# Nanobody variants against a YokE-like PH domain

Target, a YokE-like PH domain-containing protein from Bacillaceae: MELERHQYVKFRREMDPINLEQKHIEDVCYVSLYEDKIVTEEQEYKIHQVFDLSYRMLSEEYGFFYLHTSKGVMTLNVKDEPIEFIKKFREVEQK

Starting binder, a nanobody of 113 residues: QVQLQESGGGLVQAGGSLRLSCAASGNTFSRTIFGWYRQAPGKEREFVAAIEIDGDTNYADSVKGRFTISRDNAKNTVYLQMNSLKPEDTAVYYCASRGKPYWGQGTQVTVSS

The site centred on target F51, a strand residue, with I47, H48 and Q49 in a helix on one side and H68 to V73 on the other. Binder I33, Y37, A50 and A96 surrounded F51, while binder E52 and N58 hydrogen-bonded to target S70. Binder E44 formed a salt bridge with target R56, and binder W103 hydrogen-bonded to target D52.

All structures and outcomes here were computer predictions, and none was measured. Numbering is sequential along each chain, not by an antibody scheme, and every change refers to the binder.

## 1. E52D

E52D, in CDR2, was predicted to be damaging. The glutamate had hydrogen-bonded to target S70, and the variant could not be placed reliably. Aspartate keeps the charge but is one carbon shorter, so it may have fallen short of the serine.

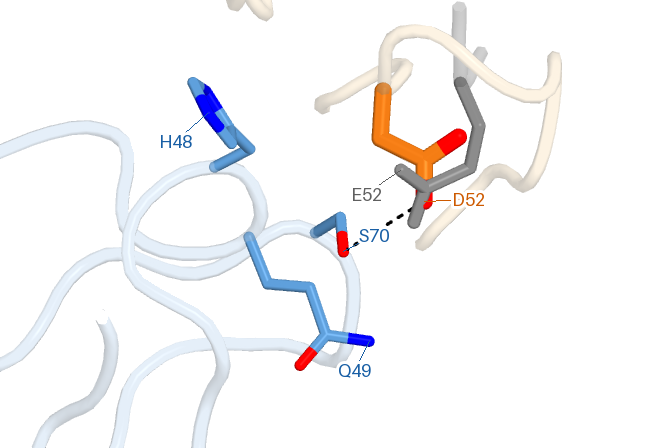
E52D near target H48, Q49 and S70, with the old side chain gray, the new one orange and target residues blue. These views use one predicted model apiece and draw its polar contacts as dashes; the text follows the consensus of the predictions, so the two can differ.

## 2. E52S

With E52S, the nanobody was far less likely to bind, by the model. No dependable binding arrangement emerged. Serine can form hydrogen bonds, but probably lacked the reach to replace glutamate at target S70.

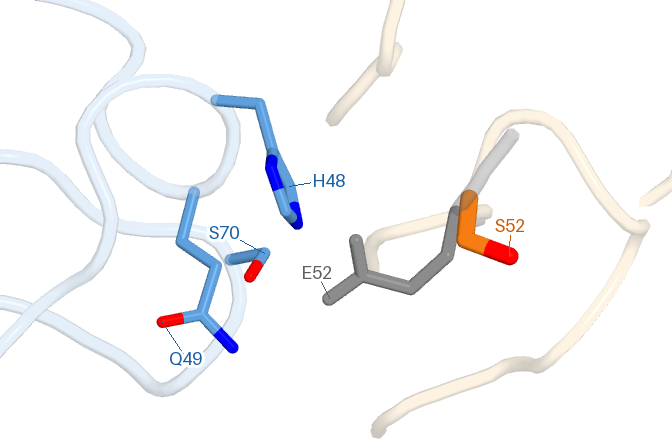
E52S laid onto the earlier pose, with target H48, Q49 and S70.

## 3. I33T+A50S+N58D+S97Y

I33T+A50S+N58D+S97Y was predicted to be severely damaging. Binder I33 had rested against target Q49 and F51, A50 against F51 and S70, and N58 had bonded to the S70 backbone; S97 only grazed F51. The variant made two nonpolar contact residues polar and removed an amide donor. Its placement was uncertain, and no single change could be blamed.

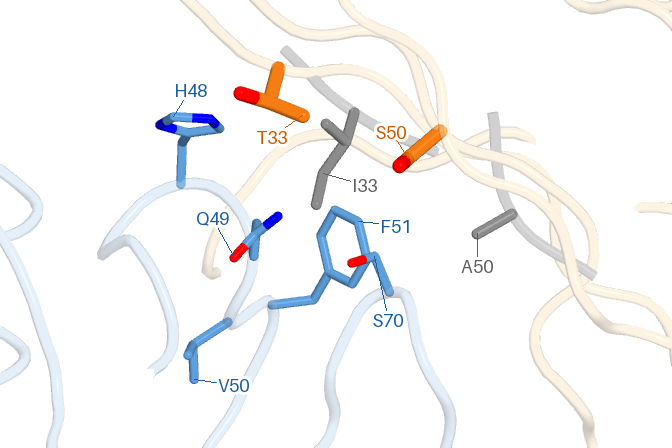
I33T and A50S beside target H48, Q49, V50, F51 and S70.

## 4. F34R+A50M+N58G+S97Q

The model rated F34R+A50M+N58G+S97Q much less likely to bind than the running best. It found no convincing pose. Binder F34 and S97 had been marginal contacts, but methionine added bulk beside target F51 and S70, and glycine removed the side chain at 58 that had held the S70 backbone. Any of the four could have contributed.

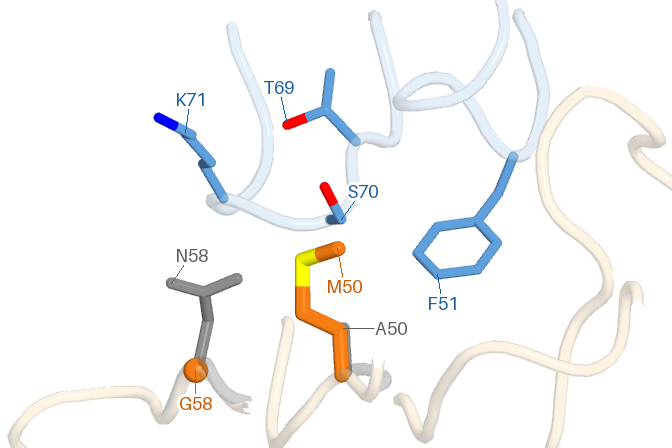
A50M and N58G laid onto the earlier pose, with target F51, T69, S70 and K71.

## 5. A50L

On its own, A50L was predicted to be highly damaging. The CDR2 alanine had fitted against target F51 and S70, and leucine left the complex without a reliable arrangement. Both residues are nonpolar, which suggested a lack of room.

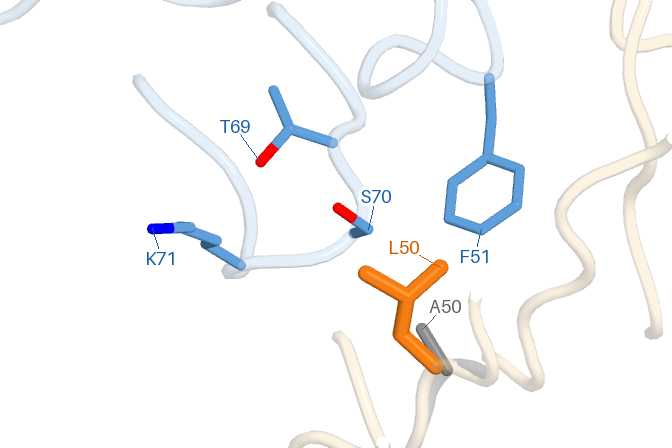
A50L laid onto the earlier pose, with target F51, T69, S70 and K71.

## 6. E52N

E52N made binding far less likely, by the model. This variant also had no trustworthy pose. Aspartate, serine and asparagine are all shorter than glutamate, and the charged one did least harm, so both length and charge probably mattered near target S70.

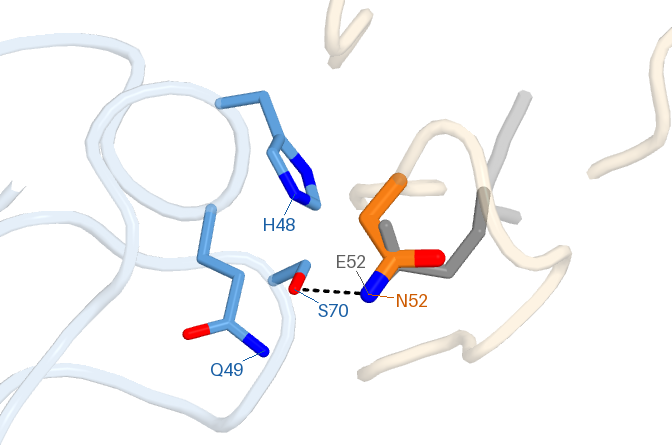
E52N with target H48, Q49 and S70.

## 7. K100Q

K100Q, in CDR3, was predicted to be tolerated, with no clear gain. Lysine had brushed target E93, and glutamine brushed target R90 instead. The charge seemed to matter little at this edge, and the starting design remained the running best.

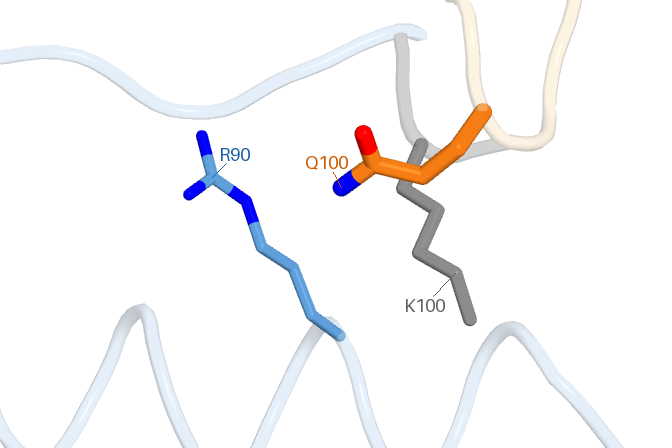
K100Q near target R90, with the old binder laid onto the new pose.

## 8. G99H

The G99H variant was less likely to bind, by the model. The backbone of this CDR3 glycine had hydrogen-bonded to target E93, whereas the variant's position was uncertain. Histidine may have crowded the contact or restricted a loop shape that glycine allowed.

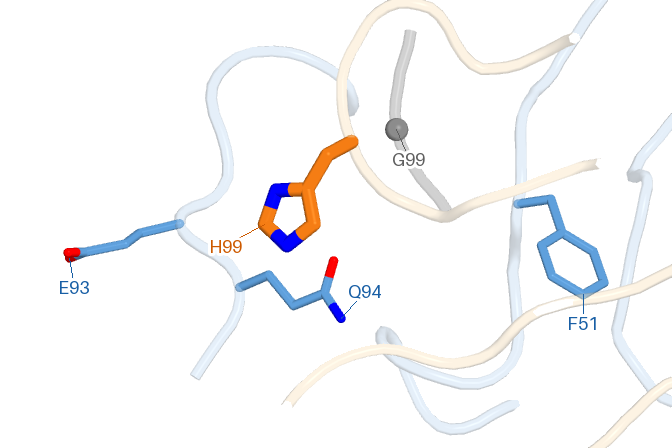
G99H with target F51, E93 and Q94.

## 9. G35F+A50E+R98S+K100Y

Severe damage was predicted for G35F+A50E+R98S+K100Y. It put large side chains at 35 and 50, both beside target F51, and removed the arginine that lay against target I47 and H48. Binder K100 had been peripheral. Without a credible pose, the effects could not be separated.

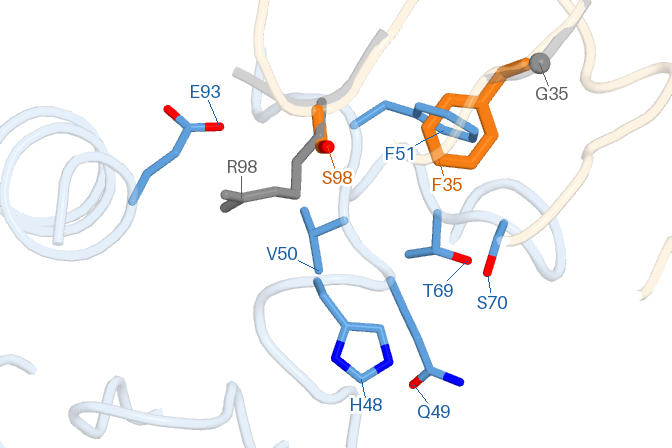
R98S and G35F laid onto the earlier pose, with target H48, Q49, V50, F51, T69, S70 and E93.

## 10. F34Y

F34Y, in CDR1, was predicted to be advantageous and became the running best. Both aromatic residues made only glancing contact with target F51, so the contacts did not explain the gain.

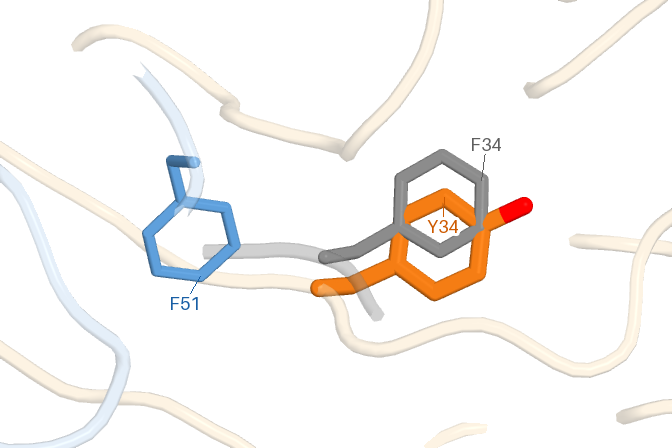
F34Y beside target F51.

## 11. I33S+I53T+S97R+Y102V

Adding I33S+I53T+S97R+Y102V made the nanobody more likely to bind, by the model, and all four changes were carried forward. Binder S33 kept contact with target F51 and exchanged packing on Q49 for a hydrogen bond to H48. Binder T53 came just within reach of H48, and R97, like the serine before it, skimmed F51. In CDR3, V102 still lay against target F51 and D52 but gave up the tyrosine's packing and hydrogen bonds with R90 and E93.

Elsewhere, binder E52 gained packing and a hydrogen bond with target Q49, and T32 bonded to target Q94. Binder A50 lost its packing on F51, W103 its packing on H68, and R98 a bond to the V50 backbone. A small polar residue at 33 may have opened access to the target's H48 and Q49, but no change was tested alone.

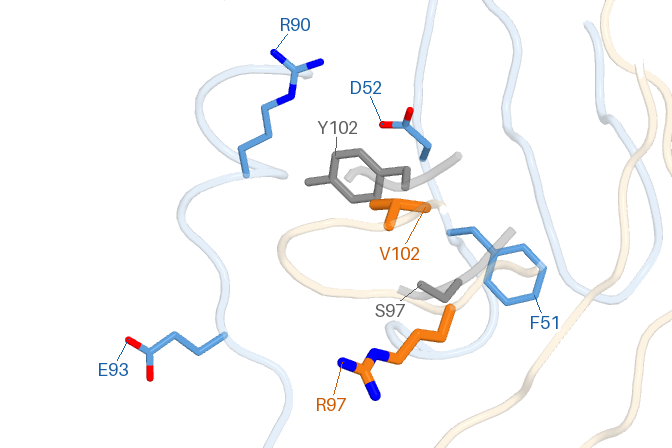
Y102V and S97R with target F51, D52, R90 and E93.

## 12. Y34Q

The prediction for Y34Q was advantageous, making it the new running best. Glutamine had as little contact with target F51 as tyrosine. Binder T32 gained packing on target H48 while losing its bond to Q94, and W103 regained target H68. The benefit was probably indirect, perhaps through the positioning of CDR1.

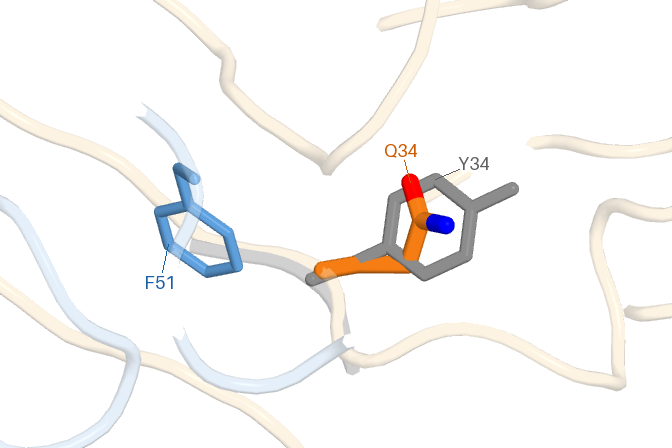
Y34Q beside target F51.

## 13. T32D+A96V+R98E+K100P

T32D+A96V+R98E+K100P was far less likely to bind, by the model. Binder R98 had hydrogen-bonded to the backbones of target I47, F89 and V92 and lain against I47, H48 and F89; glutamate kept only the H48 contact. Binder D32 lost threonine's contacts with target H48 and Q94, V96 stayed on F51, and P100 newly met E93.

Binder S33 shifted its bond to the H48 backbone and V102 left F51, while A50 and E52 gained packing on F51 and S70, respectively. The charge reversal at 98 was a plausible cause, since glutamate cannot donate hydrogen bonds to backbone carbonyls, but it was not isolated.

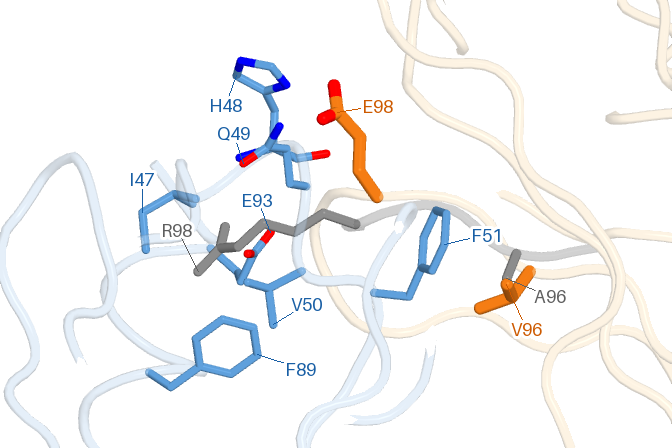
R98E and A96V with target I47, H48, Q49, V50, F51, F89 and E93.

## 14. G35A

G35A, in CDR1, was predicted to be tolerated, and the running best stayed as it was. The added methyl turned a faint contact with target F51 into packing, but binder T32 lost target H48. The two effects may have cancelled.

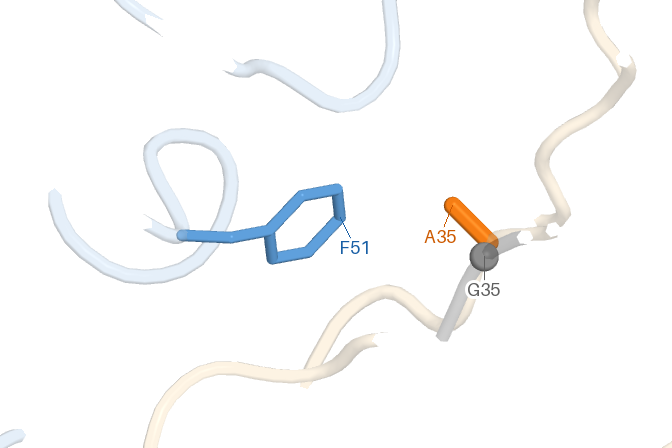
G35A beside target F51.

## 15. T32R

By the model, T32R left binding about as likely as before, and it was not kept. Threonine had rested on target H48 and Q94. Arginine left H48 but stayed on Q94 and added a hydrogen bond to it, apparently an even trade.

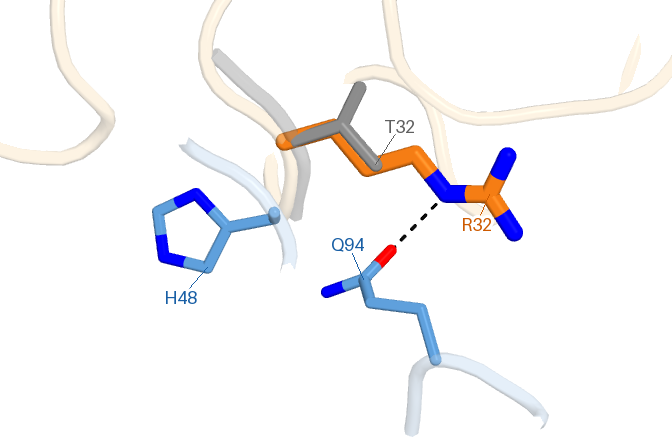
T32R with target H48 and Q94.

## 16. R98K

R98K was predicted to be severely damaging. Lysine kept the target I47 backbone bond and H48 packing, and gained a V50 backbone bond and a salt bridge with E93. However, it lost the bonds to the F89 and V92 backbones and the packing on I47 and F89. Positive charge alone seemed insufficient: arginine's broad, flat guanidinium can hold several carbonyls in a geometry that lysine's single amine cannot match.

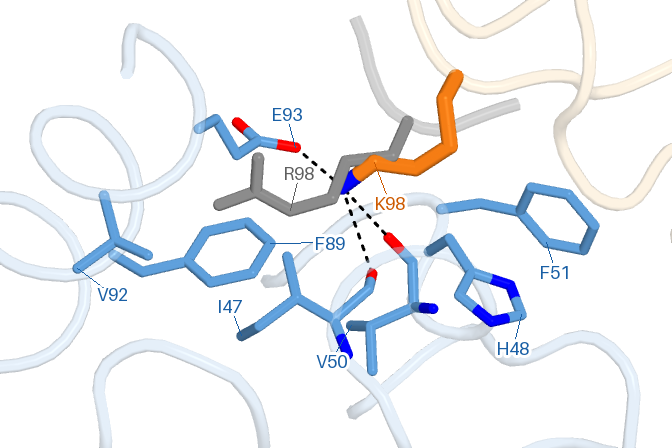
R98K with target I47, H48, V50, F51, F89, V92 and E93.

## 17. S33T

With S33T, the design was less likely to bind, by the model. Threonine kept both the hydrogen bond to target H48 and the contact with F51, but neighbouring binder T32 lost its packing on H48. The extra methyl may have nudged CDR1, though G35A lost the same contact without a predicted penalty.

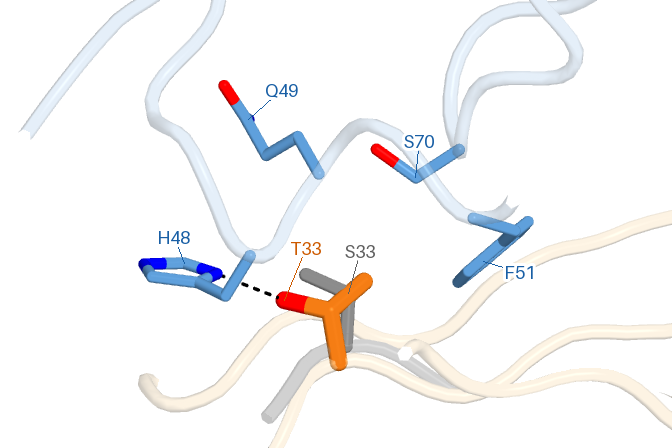
S33T with target H48, Q49, F51 and S70.

## What the predictions favored

The best design overall was variant 12, carrying I33S+F34Q+I53T+S97R+Y102V. It had a confidently modelled interface and was predicted to be far more likely to bind than the start.

Final sequence: QVQLQESGGGLVQAGGSLRLSCAASGNTFSRTSQGWYRQAPGKEREFVAAIETDGDTNYADSVKGRFTISRDNAKNTVYLQMNSLKPEDTAVYYCARRGKPVWGQGTQVTVSS

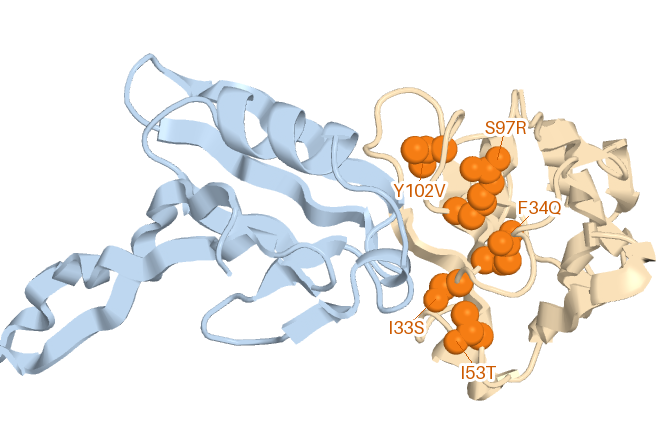
The final complex, with the target pale blue, the binder pale orange and side chains that differ from the start as orange spheres.

The predictions favored arginine at binder 98, bridging the target's I47, F89 and V92 backbones, and glutamate at binder 52, reaching target Q49 and S70. Around target F51 and S70, they favored small residues: serine at 33, which also bonded to H48, and alanine at 50. Glycine was preferred to histidine at 99, and glutamine to either aromatic tried at 34. Binder 32, 35 and 100 allowed some variation.

Binder Y37, A96, V102 and W103 covered the target's F51, D52 and H68 patch, F47 and N58 held the S70 loop, and E44 paired with R56, although none of these was changed alone. The changes to avoid, by the model, were shortening E52, enlarging A50, S33 or G99, and replacing R98, even with lysine.